# Side-chain replacements in a minibinder against a DUF2283 protein

The target is a bacterial DUF2283 domain-containing protein.

Target sequence: MQSDRIILNYQREDDILYVSFGQEGRKGVGLNLHANILLRFDRSTGEPLGLTFIDYSKLKMQTTIPLNDFSSTPEELQKTVRQILLAEPVCRFIEIDPHTFRNLAVINPSMEKVIAA

Starting binder sequence: MTVYEKVKRHLKVAMKQGAGSTLSFYINYLSDDYAEVVAIFESPKSLQEIIFYIPRRDAEEIRELAKELGFREI

Predicted complex (target, then binder):
């Protein structure tokens, strides 16, 4: 059985962390959660495809990062995105209070094997 | 950070990751208040889209930004 892979690609020179869930090259849409945080997902299935963290080292140092671009998103899409952000695998990388849904914190995940058993 | 700076930053990051892709974009005006900007990165192996939901008043500035970065409007 092939399990979902989580691939981390940290580009040190640019301070950008790319997180991929599953195979590369899948068609998806990217949505900005914050000026420095992009969520990629399959709009038809609601499946997360990736996260991009720009200025990752600075984001990790912040205790509260506002979801200030999220409210501009159409409401039906917000519902899908809320479910994605609160569930595995995305919740391994960001933490959001599900009752307020105003701010997030970036989680420093422990390294997981990128090759699943 | 302004809408312009945010969009520019994300487009430049995506352009680096998708070097060699055909770059196109379009803008949908969703309402009097909001626009949807869709940036498309296409290669023989993949098709990736990035969607920005922005205030409508910023749409023309973003159109010019996309053109300056080499995106073709479709």

All structures and binding outcomes described here are computational predictions, and none has been measured.

## 1. Isoleucine 50 to leucine

Changing isoleucine 50 to leucine in the binder produces predicted binding equivalent to that of the starting design. Ile50, on the binder's third strand, rests against target Leu38. Leucine keeps that contact and also reaches target Gly30 as the pose shifts. The two hydrophobic isomers seem to serve equally well here, and the starting design remains the current lead.

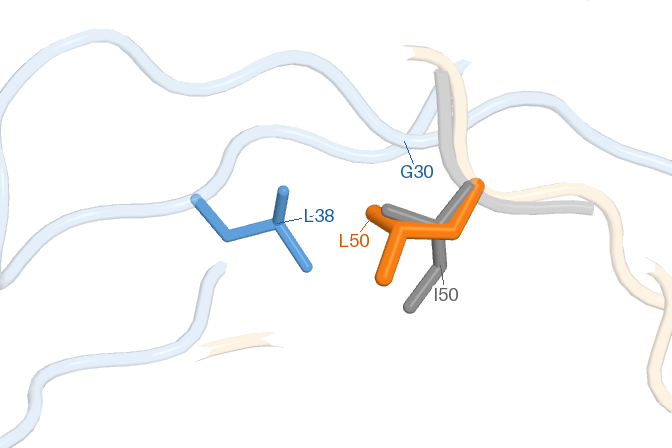
Isoleucine 50 to leucine beside target Gly30 and Leu38, with the old side chain in gray, the new one in orange and target residues in blue. The close-ups each come from a single predicted structure, whose polar contacts are dashed; the discussion ignores those that don't recur across predictions.

## 2. Isoleucine 51 to leucine

Isoleucine 51 to leucine: a far better binder, by prediction. Either residue lies against target Val29 and forms a backbone hydrogen bond with target Gly30. The pose shifts, however, and binder Arg9 on the first helix gains a hydrogen bond to target Asn36. Moving the side-chain branch away from the backbone may let the paired strands settle more comfortably, although the local contacts do not explain so large a gain. This variant becomes the current lead.

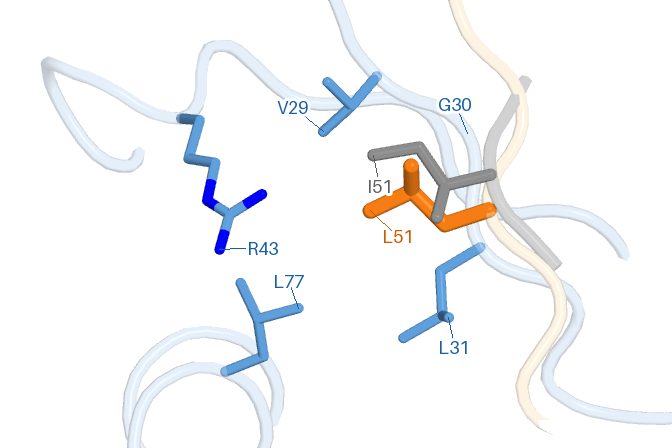
Isoleucine 51 to leucine, with target Val29, Gly30, Leu31, Arg43 and Leu77.

## 3. Tyrosine 53 to tryptophan

With tyrosine 53 to tryptophan in place, the binder is predicted to fall far short of the current lead. Tyr53, on the third strand, nestles among target Leu31, Ser72, Thr73, Pro74 and Leu77. The tryptophan variant cannot be placed reliably on the target. Its larger double ring is probably a poor fit for a site that accommodates a single ring, and tyrosine stays.

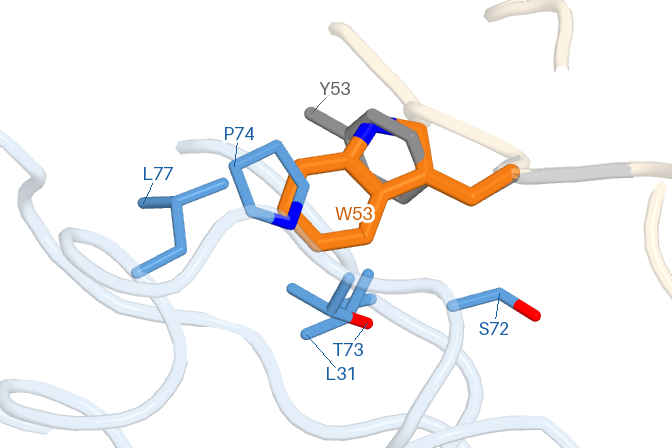
Tyrosine 53 to tryptophan, laid onto the earlier design's pose among target Leu31, Ser72, Thr73, Pro74 and Leu77.

## 4. Phenylalanine 52 to histidine

The phenylalanine 52 to histidine change seems to hurt predicted binding badly. Phe52, on the third strand, presses against target Asn32, whereas the histidine variant yields no dependable model of the complex. Histidine keeps a flat ring but is smaller and more polar, which suggests that a ring alone is insufficient. The replacement is dropped.

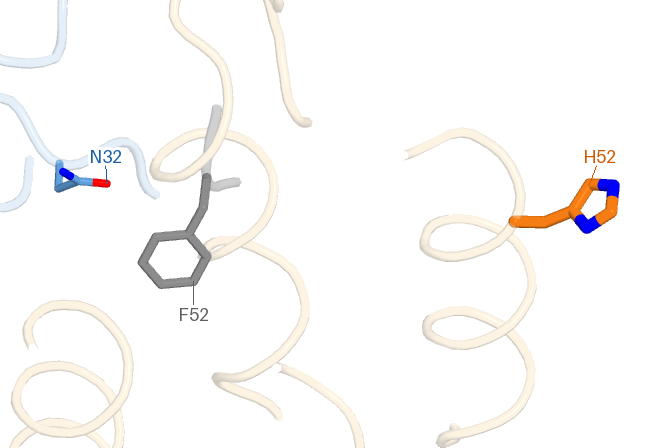
Phenylalanine 52 to histidine, laid onto the earlier design's pose beside target Asn32.

## 5. Lysine 16 to tyrosine

For lysine 16 to tyrosine, the prediction is that binding is down. Lys16, on the first helix, forms a salt bridge with target Asp14. Tyrosine gives up the charge and only grazes target Gln11, Asp14 and Tyr18. The cost may come from introducing a bulky ring that finds no good seat, though this variant does not separate that effect from the loss of charge. The current lead keeps lysine.

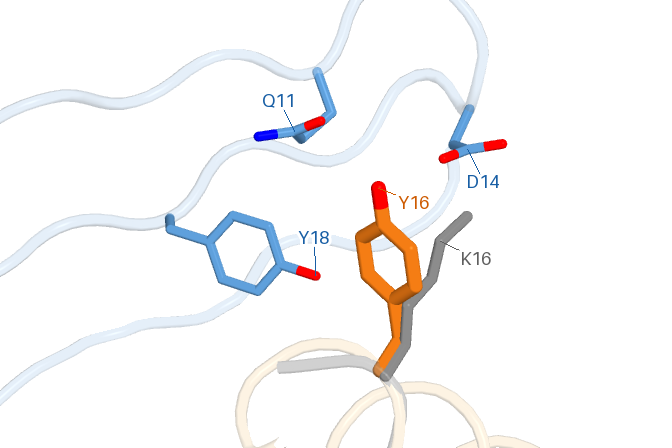
Lysine 16 to tyrosine, with target Gln11, Asp14 and Tyr18.

## 6. Isoleucine 50 to tyrosine

Taken alone, the isoleucine 50 to tyrosine variant is expected to bind about as tightly as the current lead. Tyrosine preserves the contact with target Leu38 and extends to target Arg40, with no evident benefit. Together with the leucine result, this suggests a tolerant position where side chains of different shapes can cover Leu38. Isoleucine is retained.

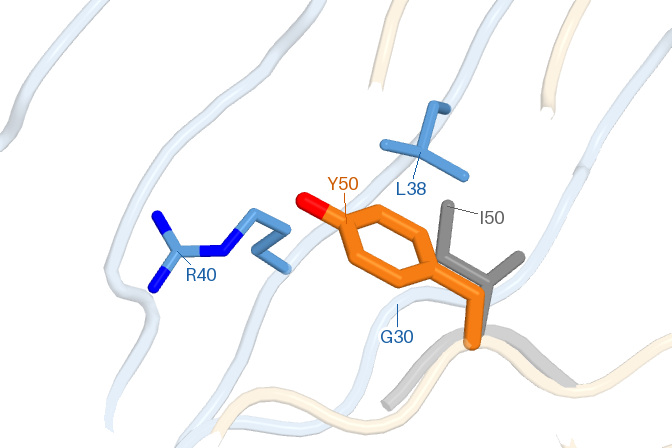
Isoleucine 50 to tyrosine, with target Gly30, Leu38 and Arg40.

## 7. Lysine 16 to valine

Changing lysine 16 to valine produces computed binding equivalent to that of the current lead. The salt bridge to target Asp14 disappears, and the short valine makes no lasting contact with the target. The bridge therefore appears dispensable, and the earlier setback with tyrosine more likely reflects the ring than the missing charge. The current lead is unchanged.

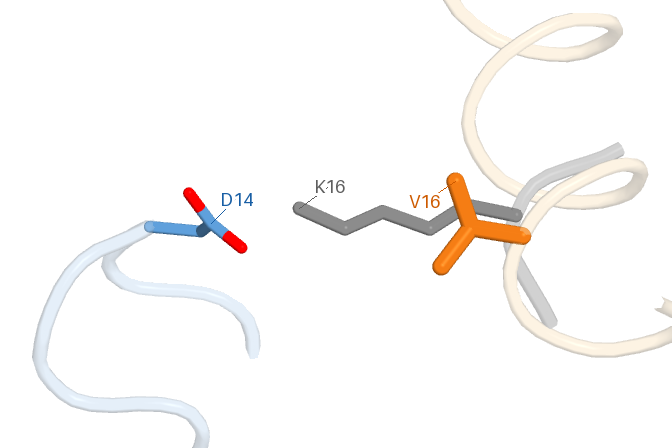
Lysine 16 to valine, with target Asp14.

## 8. Valine 13 to lysine

Valine 13 to lysine: a far worse binder in the prediction. Val13, on the first helix, sits against a hydrophobic patch formed by target Ile16, Tyr18 and Ile54. With lysine, the binder adopts a different pose, in which the new side chain forms a salt bridge with target Glu24. Burying a charge against nonpolar groups is costly, which plausibly drives the rearrangement. Valine stays.

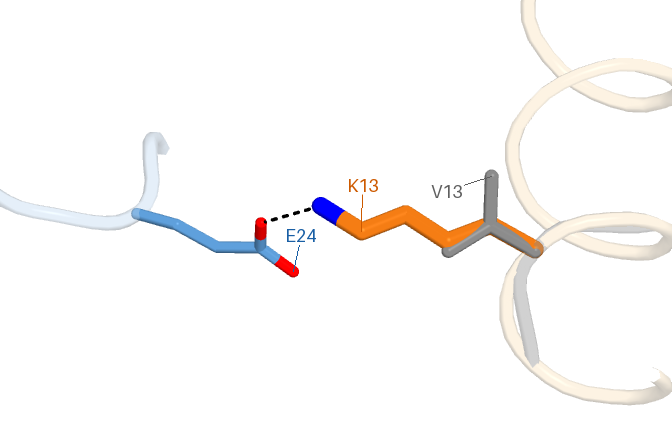
Valine 13 to lysine near target Glu24, with the old binder laid onto the new pose.

## 9. Arginine 9 to phenylalanine

With arginine 9 to phenylalanine in place, the modelled binder appears to underperform the current lead by a wide margin. Arg9, on the first helix, both leans on target Ile54 and hydrogen-bonds to target Asn36. Phenylalanine, which has no polar group on its side chain, keeps only the Ile54 contact. Binder His10 also loses its packing against target Asn36, as does binder Phe52 against target Asn32. Arginine may thus help position its neighbours, and it is retained.

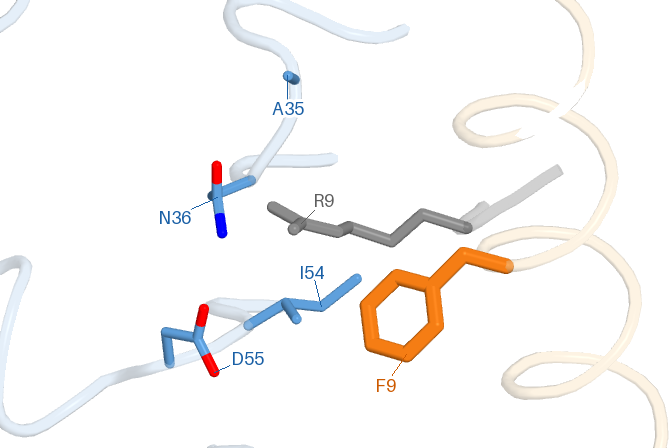
Arginine 9 to phenylalanine, with target Ala35, Asn36, Ile54 and Asp55.

## 10. Phenylalanine 52 to asparagine

The phenylalanine 52 to asparagine change seems to do great harm to predicted binding. An amide could in principle hydrogen-bond with target Asn32, which the phenyl ring touches, but no trustworthy bound arrangement emerges. As with histidine, polarity appears to be a poor substitute for a broad nonpolar surface. The variant is set aside.

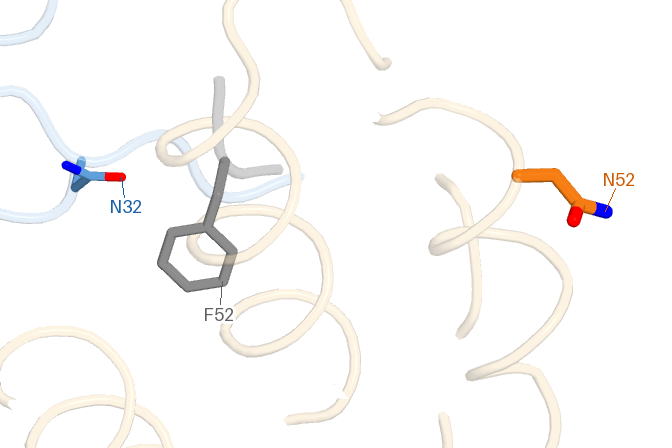
Phenylalanine 52 to asparagine, laid onto the earlier design's pose beside target Asn32.

## 11. Phenylalanine 52 to threonine

For phenylalanine 52 to threonine, computed binding is sharply down. The ring that meets target Asn32 is removed, and the binder's placement again becomes uncertain. Threonine generally favors strands, so strand preference alone is unlikely to be the issue. Histidine, asparagine and threonine are all smaller and more polar than phenylalanine, whose hydrophobic bulk may support the interface, the binder's own fold, or both. Phe52 stays.

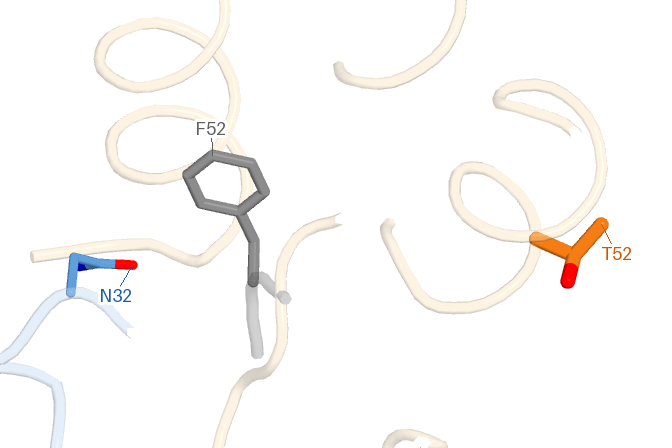
Phenylalanine 52 to threonine, laid onto the earlier design's pose beside target Asn32.

## 12. Glutamate 49 to tyrosine

On its own, the glutamate 49 to tyrosine variant is expected to bind far less tightly than the current lead. Glu49, on the third strand, makes backbone hydrogen bonds with target Gly28 and Gly30 and touches Val29. In the variant's shifted pose, Tyr49 pairs with the backbone of target Leu8 and lies against target Leu8, Met111 and Val114. Binder Arg9 also loses its hydrogen bond to target Asn36. The aromatic ring may favor a competing hydrophobic patch, so the side chain can matter even where the hydrogen bonds run through the backbone. Glutamate is kept.

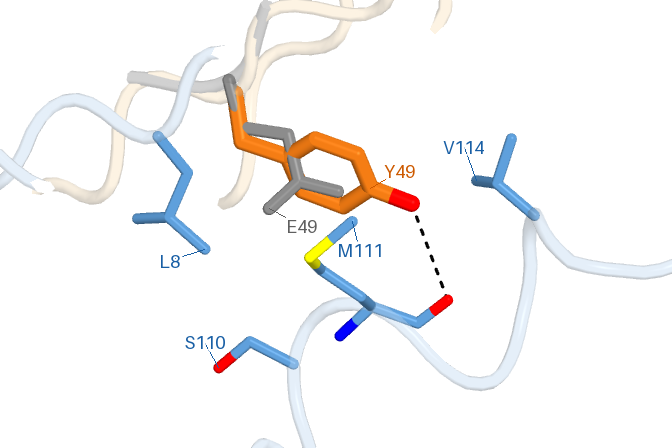
Glutamate 49 to tyrosine near target Leu8, Ser110, Met111 and Val114, with the old binder laid onto the new pose.

## 13. Glycine 18 to tyrosine

Changing glycine 18 to tyrosine produces tighter predicted binding than that of the current lead. Gly18 lies in a binder loop and has no persistent contact with the target. Tyrosine reaches across to hydrogen-bond with target Arg40, and binder Gln48 gains a hydrogen bond to the backbone of target Gly28. The benefit probably comes from extending the interface at a previously unused position. This variant, which also carries Leu51, becomes the current lead.

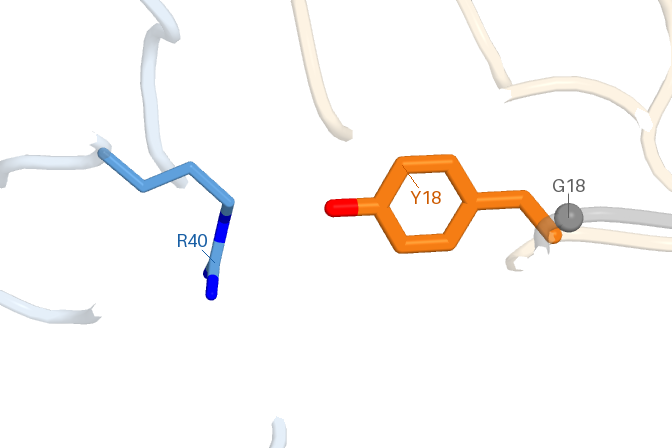
Glycine 18 to tyrosine, with target Arg40.

## 14. Tyrosine 18 to tryptophan

With tyrosine 18 to tryptophan in place, the binder is predicted to match the current lead. The hydrogen bond from binder Tyr18 to target Arg40 gives way to packing between the indole and the same arginine. Aromatic faces associate well with guanidinium groups, so one kind of contact may compensate for the other. Tyrosine is carried forward.

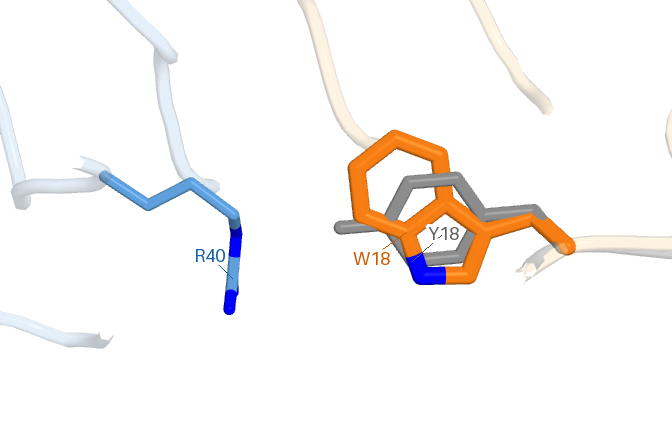
Tyrosine 18 to tryptophan in the binder, with target Arg40.

## 15. Leucine 51 to glutamine

The leucine 51 to glutamine change seems to hurt computed binding severely. Leu51 covers target Val29 beside its own backbone hydrogen bond to target Gly30, while the glutamine variant has no well-defined bound position. Glutamine offers the same backbone groups, so the strand pairing likely depends on a nonpolar side chain here. Leucine stays.

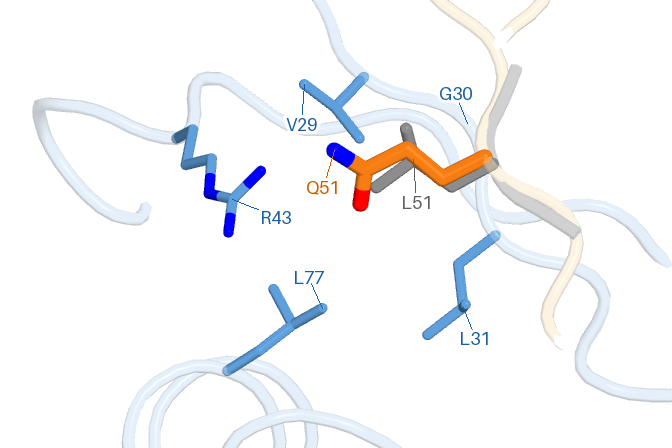
Leucine 51 to glutamine, laid onto the earlier design's pose with target Val29, Gly30, Leu31, Arg43 and Leu77.

## 16. Histidine 10 to tryptophan

For histidine 10 to tryptophan, the prediction is that binding is up. His10, on the first helix, contacts target Asn32, Ala35, Asn36 and Ile54, with hydrogen bonds to Asn32 and the Ala35 backbone. Tryptophan gives up the Asn32 hydrogen bond, keeps the rest, and spreads onto target Ile37, Leu38 and Thr52. Binder Arg9 gains a hydrogen bond to the backbone of target Ala35, while binder Val13 loses touch with target Tyr18 and Ile54. The indole's wider coverage appears to outweigh these losses, and the replacement is kept.

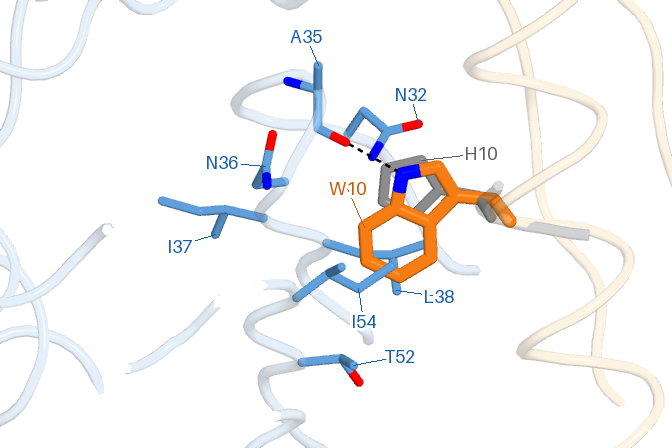
Histidine 10 to tryptophan, with target Asn32, Ala35, Asn36, Ile37, Leu38, Thr52 and Ile54.

## What the target favors in a binder

The best design in the series combines isoleucine 51 to leucine, glycine 18 to tyrosine and histidine 10 to tryptophan. It is predicted to bind far better than the starting design, and its interface is modelled with confidence.

Final binder sequence: MTVYEKVKRWLKVAMKQYAGSTLSFYINYLSDDYAEVVAIFESPKSLQEILFYIPRRDAEEIRELAKELGFREI

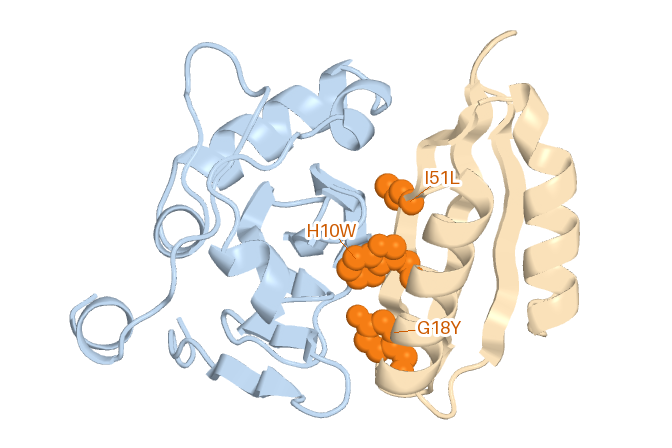
The final complex, with the target in pale blue, the binder in pale orange and the side chains that differ from the start as orange spheres.

The predictions favor a binder whose third strand pairs with the target backbone at Gly28 and Gly30. Along that binder strand, they prefer glutamate to tyrosine at position 49, leucine at 51 against target Val29, phenylalanine at 52 against target Asn32, and tyrosine at 53 among target Leu31, Pro74 and Leu77. Position 50 accepts isoleucine, leucine or tyrosine.

On the binder's first helix, they favor arginine at 9 for hydrogen bonds to target Ala35 and Asn36, a broad aromatic hydrogen-bond donor such as tryptophan at 10, and a small nonpolar residue at 13 facing target Ile16. Position 16 does equally well with lysine or valine. At loop position 18, either tyrosine or tryptophan can engage target Arg40.

The predictions argue against smaller polar residues at binder position 52, glutamine at 51, tryptophan at 53, lysine at 13, and the aromatic replacements tried at 9, 16 and 49. Added bulk is favored where it reaches more of the target while leaving the strand pairing in place.